A binder for this site on the Archease domain-containing protein from an Aquificota bacterium has a mixed surface to satisfy. An exposed phenylalanine and small nonpolar residues lie among acidic and basic side chains, across a helix and neighbouring strands, and covering such a surface means displacing water from polar groups. The starting design is a helical minibinder of 81 residues. All structures and outcomes here are computed, with each comparison decided by a predicted interface score rather than an experiment.

Target sequence: MVMNTEVEMTKEFQTFDTTADTGLEIYGASLEEVFRNALRGLFDLITDLDKIEAQEEVTVEAQGEDWVDLLVSWLNELVFLQDARDWLFKECVIEKLEPHYIKAHCSGERFKKGKHPIKTLVKAATLHQARIEKSPQGYKARVVLDV

Starting binder sequence: MREEERRRRALEAVRRVVRELKERGLERAYEIFEHFYKRMERKPVSAEEVLRFAEKYKDEDDPIRRELVRELLRELEEILQ

Predicted starting complex, target first:
């Protein structure tokens, strides 16, 4: 039997919904994978990720004071683009990733009624209990969302 | 210019929401507005985009945030007339 580690390494994210909090647990072998998978987890929560097509690309940048703040800022920039400009993102290619800065080329499309279901209205990603944990197998991040 | 004035007034309106939330000790409640305000300092955003962003928060369960957002929406609508 393959050890549980391989099962965790193939999972990109999962949602959690407790009595107090709703959010994302995000997995990756590297911090780049965590940030890419955070994007995918966010948009799978907002809509059905499988129904988003990578038809247009836009450069997305965010800043933060450390890795955790950067991850929250990254998610909030994506929330802004969804809220104000109707973006739904499928995936991204990270051009630059540093503790205080991310620049990525994000691909997706604009919201289309009848194509993209409305699942969860995400108001914000929060710093509340936000964390990134390193292990020999990679990284695990947790972000609470205001829904 | 009229567009630049609209943008400036919209920025000030968002700044007031962030300040009001902070003064009332509602730190978690302002994170997305604080992010948006910081973004406006670095990148252009139109008053129309500010309005579309704010409309998604008009029916907040939290009565304090709801009132502040509805005041923001009224001001943004006046700015865009």
């Amino acid at each position: 039997m393959v050890m549980n580690t391989e099962v965790e390494m193939t999972k990109e994210f999962q949602t959690f919904d407790t009595t107090a909090d709703t959010g994302l647990e995000i997995y990756g072998a590297s911090l780049e994978e965590v940030f890419r998978n955070a994007l995918r987890g966010l948009f799978d929560l907002i809509t059905d990720l499988d129904k988003i097509e990578a038809q247009e690309e836009v450069t997305v940048e965010a800043q933060g004071e450390d890795w955790v703040d950067l991850l929250v800022s990254w998610l909030n920039e994506l929330v802004f683009l969804q809220d104000a400009r109707d973006w739904l993102f499928k995936e991204c290619v990270i051009e630059k990733l540093e503790p205080h800065y991310i620049k990525a080329h994000c691909s997706g499309e604009r919201f289309k009624k009848g194509k993209h279901p409305i699942k969860t209205l995400v108001k914000a990603a929060t710093l509340h209990q936000a964390r990134i944990e390193k292990s020999p197998q990679g990284y695990k991040a947790r972000v609470v969302l205001d829904v | 210019m009229r567009e630049e004035e609209r943008r400036r007034r919209a920025l000030e309106a968002v700044r007031r929401v962030v300040r009001e939330l902070k003064e009332r000790g509602l730190e978690r409640a302002y994170e997305i507005f604080e992010h948006f305000y910081k973004r406006m300092e670095r990148k252009p955003v139109s008053a129309e985009e500010v309005l579309r962003f704010a409309e998604k928060y008009k029916d907040e369960d939290d009565p304090i945030r709801r009132e502040l957002v509805r005041e923001l929406l009224r001001e943004l609508e006046e700015i865009l007339q």

The first variant makes K56Y in the binder's third helix, where the lysine lies against target D83 and forms a salt bridge with it. It ranks lower than the start. The tyrosine variant cannot be placed on the target with confidence, so its contacts are unknown, though a bulky neutral ring may suit this polar spot poorly.

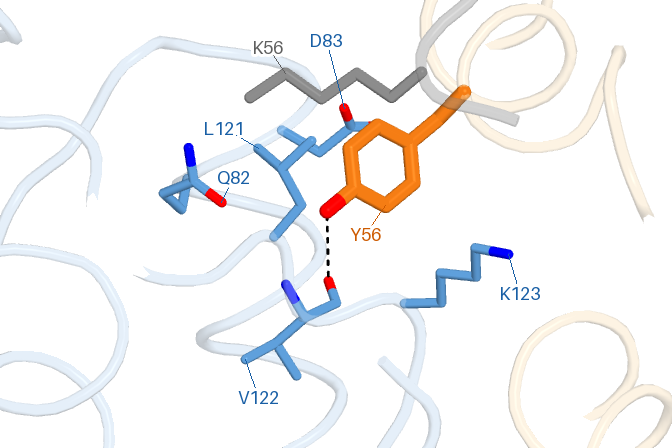
K56Y near target D83 and K123, with the old side chain in gray, the new one in orange and target residues in blue. These views use one predicted model apiece and draw its polar contacts as dashes; the description keeps to bonds found in a majority of the models.

In the second helix, I32M replaces an isoleucine resting on target N76 and A124. The score is essentially unchanged, and the start is retained. Methionine keeps these contacts and reaches target K123, while binder H35 loses its hydrogen bond to the side chain of target E77. The position seems to tolerate another aliphatic shape.

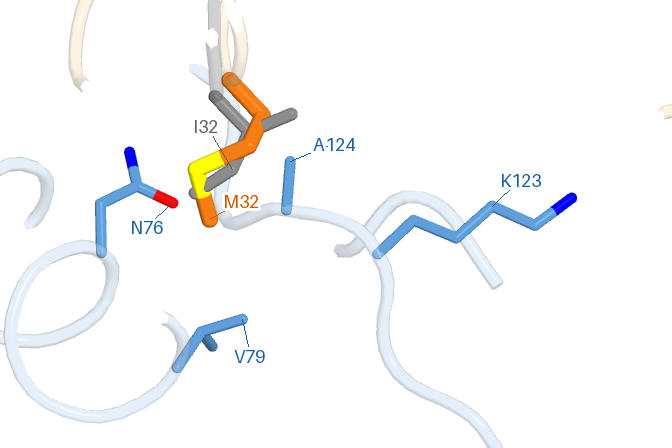
I32M with target N76, V79, K123 and A124.

The next variant combines I32L, H35F and K56H. Binder I32 and K56 have the contacts just described, and H35, in the second helix, lies on target S73, N76 and E77, hydrogen bonding to the last. The combination ranks level with the start and is set aside. Leucine only grazes the target, phenylalanine covers S73 and N76 without hydrogen bonds, and histidine touches D83 without a salt bridge. Either the lost interactions matter little or the edits offset one another.

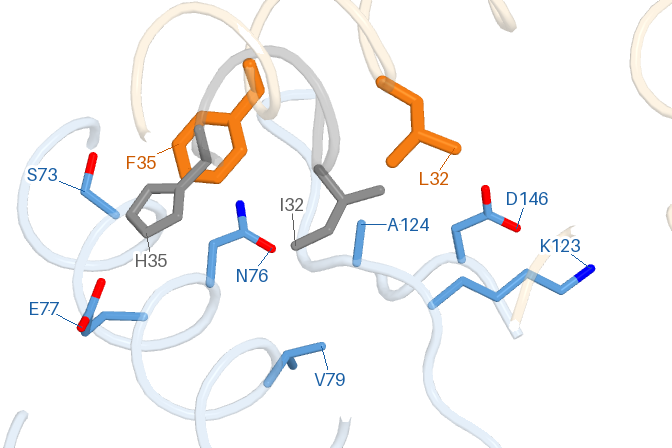
H35F and I32L near target S73, N76, E77 and A124.

R39E, V45P and E49Q are then made together. Binder R39, in the second helix, lies across target F80 and pairs with E77, though it is close to the like-charged R85. The loop residue V45 brushes target F80, and E49 in the third helix forms a salt bridge with target R85. This variant is inferior by the score and yields no reliable complex. Placing an acid beside target E77 is a plausible cause, but the edits cannot be separated.

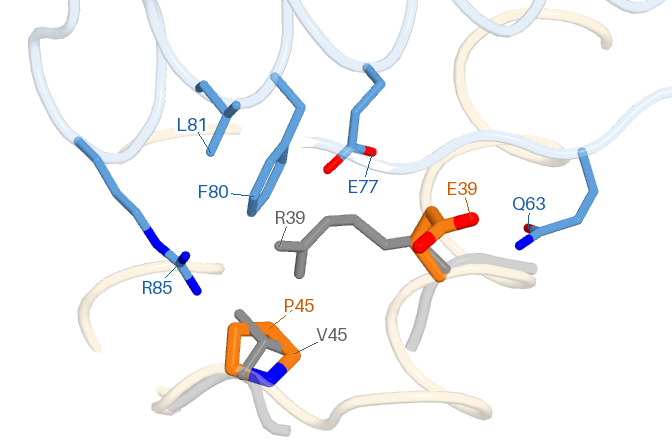
R39E and V45P laid onto the earlier design's pose, near target E77, F80 and R85.

H35W alters only the histidine that sits on target S73, N76 and E77. It ranks far higher and becomes the best design so far. Tryptophan covers the same residues and now hydrogen bonds to S73 instead of E77. The indole probably suits this polar stretch of helix because it offers a broad packing face together with an NH donor.

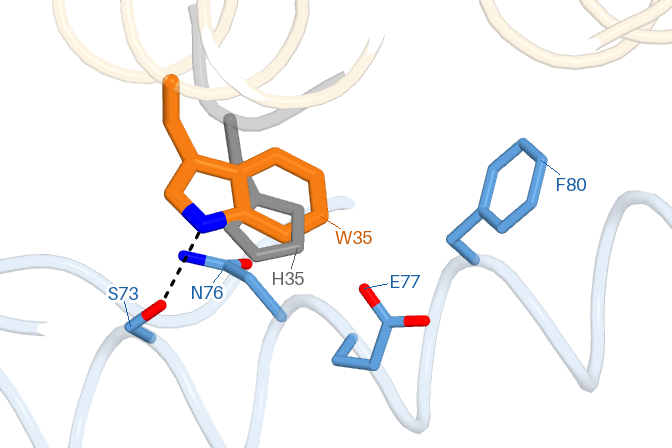
H35W with target S73, N76, E77 and F80.

With W35 in place, E49M replaces the glutamate that contacts target A84 and R85 and pairs with the latter's charge. The edit is expected to hurt greatly. Methionine touches both residues and also target F80, but the salt bridge disappears, as does a hydrogen bond from the backbone of binder P44 to R85. Added nonpolar contact apparently cannot make up for leaving that arginine without these partners.

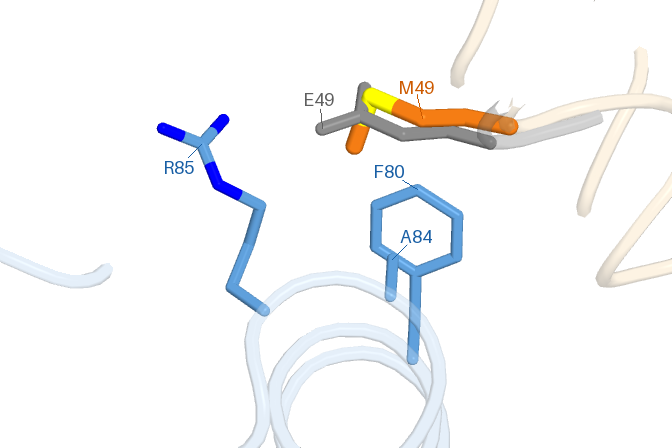
E49M with target F80, A84 and R85.

Another variant joins E31F, R39E and E49I. Binder E31, in the second helix, touches target L127 and hydrogen bonds to its backbone, while R39 and E49 pair with target E77 and R85, respectively. The result ranks far below the best design so far. No dependable binding geometry emerges; removing both charge pairs may be responsible, though no single edit can be blamed.

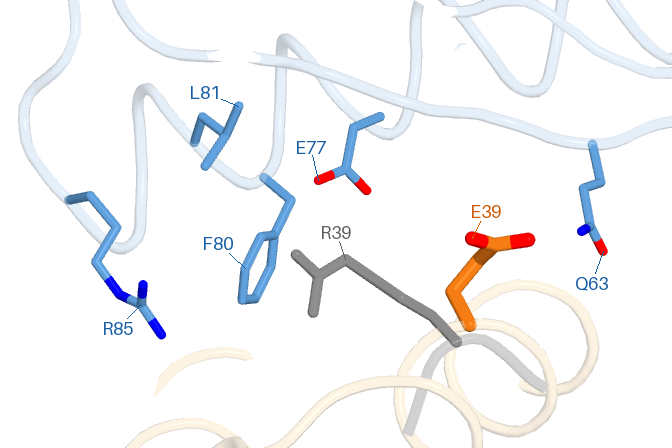
R39E near target E77, F80 and R85.

R28E reverses the charge of a second-helix residue that rests against target H128. This variant is superior by the score and is carried forward with W35. The glutamate makes no persistent contact with the target, and binder E60 no longer sits close to the like-charged target D146. A small shift in placement may contribute, but the contacts do not establish a cause.

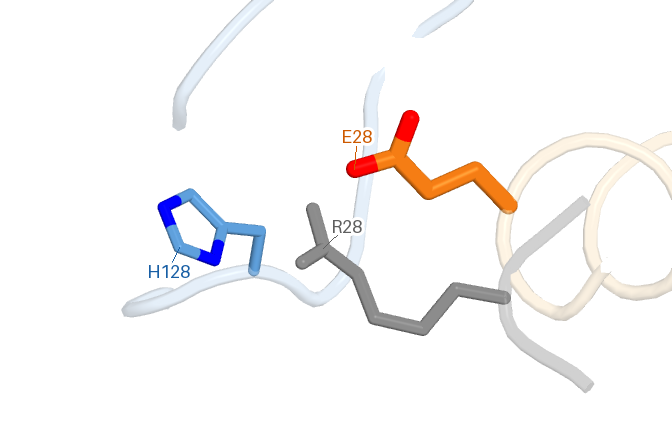
R28E beside target H128.

E31N shortens and neutralizes the binder side chain that touches target L127 and bonds to its backbone. It ranks lower and is dropped. Asparagine has no lasting target contact, although binder A29 and Y30 now meet target H128 and T126. The shorter side chain may simply fail to reach L127.

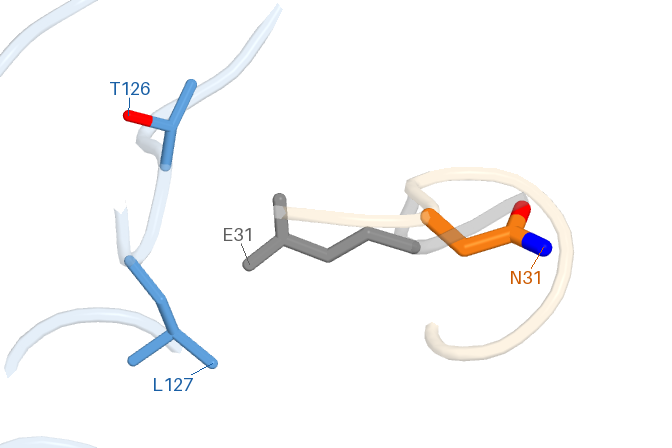
E31N with target T126 and L127.

E31D, R42K and R52M come next as a group. Besides binder E31 at target L127, they affect R42, which leans on target Q63 from the second helix, and R52 in the third helix, which touches target A84, bonds to the backbone of D83 and A84, and pairs with D86. The ranking hardly moves, so the best design so far stands. Aspartate loses L127, lysine only skims Q63, and methionine retains just the A84 contact. Binder W35 also loses its hydrogen bond, and E60 its salt bridge. New contacts from binder Y30 to target D69, V72 and S73 may compensate, which would explain why shortening residue 31 carries no net cost here.

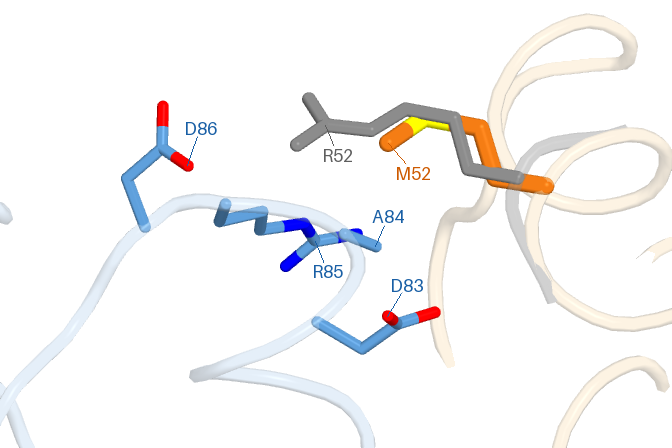
R52M with target D83, A84, R85 and D86.

The following variant carries R52K, Y57F and R65E. Binder R52 has its polar network around target A84, and Y57 in the third helix lies on target K123 and bonds to its backbone. R65 in the fourth helix, initially paired with target D146, by now has no stable contact. Together the edits are expected to help, and all three join the best design so far. K52 and F57 keep their packing but lose the polar bonds, and E65 remains unengaged. Binder E28 now touches target T126, while both it and E60 approach the like-charged D146. These contacts do not explain the gain, which belongs to the set as a whole.

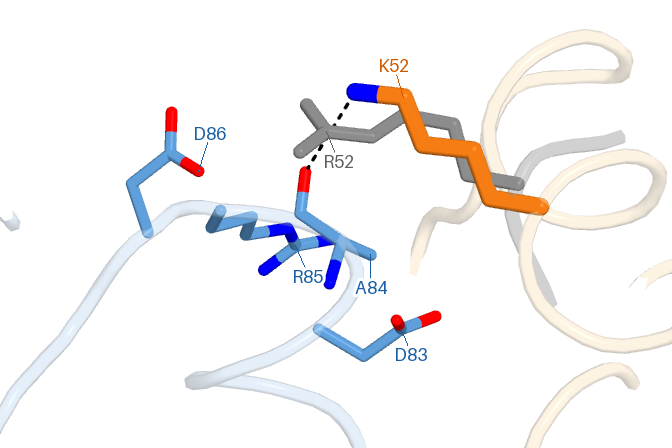
R52K with target D83, A84, R85 and D86.

W35F exchanges one aromatic residue for another where the binder covers target S73, N76 and E77 and hydrogen bonds to S73. By the score it is inferior, and tryptophan stays. Phenylalanine gives up the E77 contact and the hydrogen bond, and binder E28 and E31 lose their packing, although F36 and M40 gain contacts. Since the hydrogen bond was lost earlier without a net penalty, the indole's greater size probably matters too.

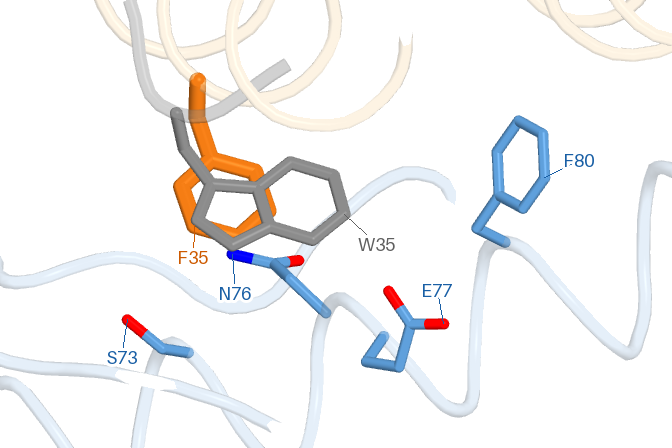
W35F with target S73, N76, E77 and F80.

F53Y adds a hydroxyl to a third-helix residue that only brushes target D83. The variant ranks about equally and is not adopted. Tyrosine meets target F80, but binder E49 loses contact with that ring and E31 leaves target L127, suggesting that contact is merely redistributed.

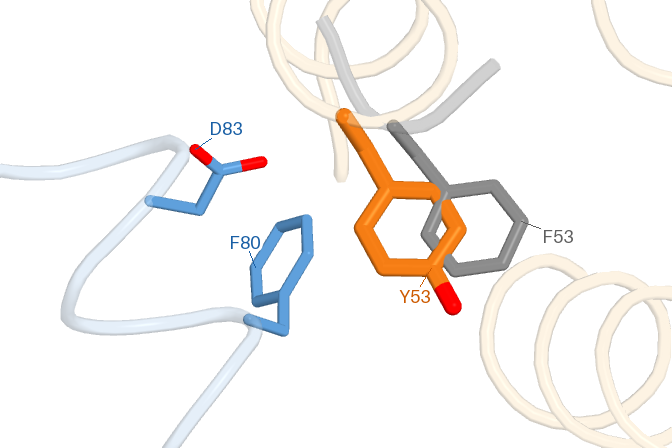
F53Y with target F80 and D83.

K38M, R39L and K56R are applied together. Binder K38, in the second helix, grazes target E65; R39 spans target E77 and F80; and K56 now touches target D83 and K123, bonding to the latter's backbone. The variant ranks much lower. M38 makes no regular contact, and L39 keeps F80 but loses E77. Binder R56 pairs with target D83 and bonds to the V122 backbone, and R42 picks up the charge pairing with E77, yet W35 loses its hydrogen bond. Leucine may be unable to serve both the ring and the acid as arginine does, although that edit is not isolated.

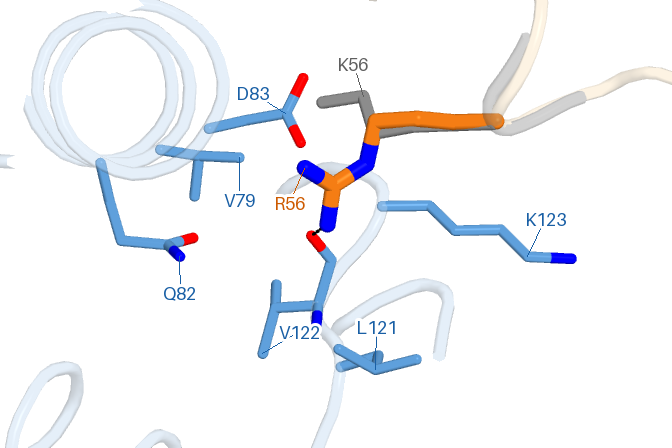
K56R near target D83, V122 and K123.

E60R reverses the charge of a binder loop residue that pairs with target K123 while lying near target D146. The effect on the score is negligible, and glutamate is kept. Arginine pairs with D146 and lies near K123, so attraction and repulsion appear simply to trade places.

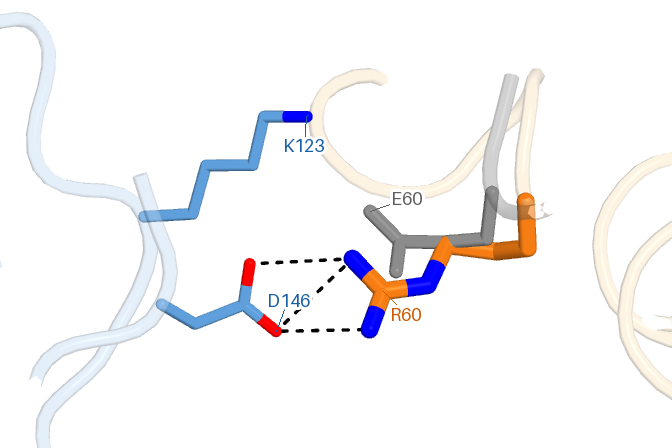
E60R with target K123 and D146.

E31L, R39T and K43L alter the binder residues at target L127 and around target E77. E31 touches L127, R39 covers F80 and pairs with E77, and the loop residue K43 also pairs with E77 while bonding to the backbone of target E61. This combination is far inferior by the score. All the new side chains make only glancing contact, and binder W35 loses its hydrogen bond. Binder R42 again turns to E77, but that substitute seems insufficient to offset the combined losses.

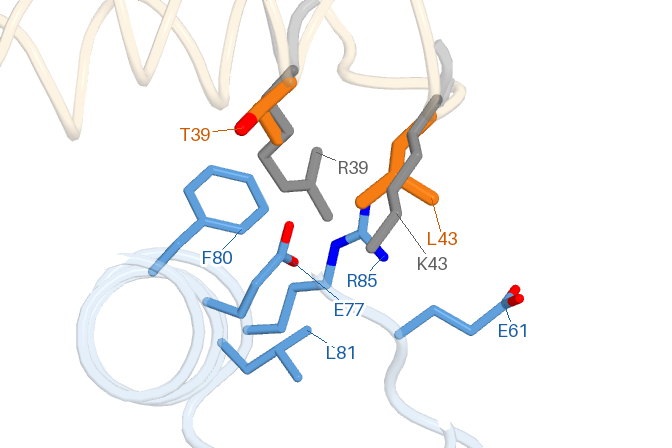
R39T and K43L near target E61, E77 and F80.

The overall best design carries R28E, H35W, R52K, Y57F and R65E. It ranks far higher than the start, and its predicted interface is confident.

Final binder sequence: MREEERRRRALEAVRRVVRELKERGLEEAYEIFEWFYKRMERKPVSAEEVLKFAEKFKDEDDPIERELVRELLRELEEILQ

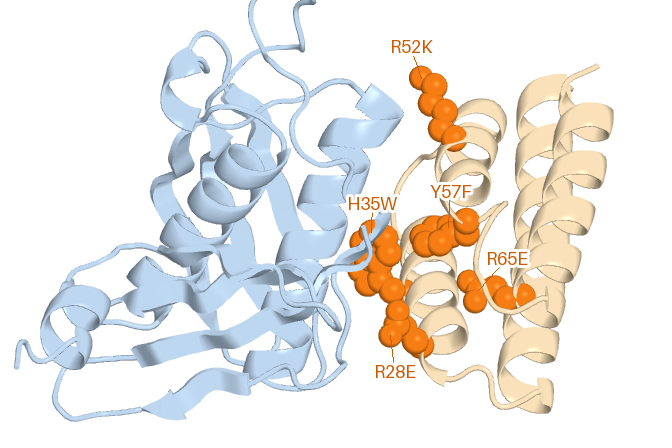
The whole final complex, with the target in pale blue, the binder in pale orange and side chains that differ from the start as orange spheres.

The predictions favor a binder that covers the target helix while pairing the charges along it. The clearest preference is for tryptophan at binder position 35, over target S73, N76 and E77, where histidine and phenylalanine both rank lower. Binder F36, R39, V45 and E49 surround target F80, with R39 and K43 supplying positive charge to E77 and E49 supplying negative charge to R85. The acid at 49 is supported by a single edit; the case for arginine at 39 rests on combinations, all of which rank lower without it.

Toward the edges, the predictions favor glutamate over arginine at binder position 28 and over asparagine at 31, and lysine over tyrosine at 56. Position 32 accepts other aliphatic residues, 53 accepts tyrosine as well as phenylalanine, and 60 accepts either charge, while K52, F57 and E65 are supported only as a group. The main thing to avoid is trading the charged partners of target E77 and R85 for neutral or like-charged side chains, even where nonpolar contact is kept or gained.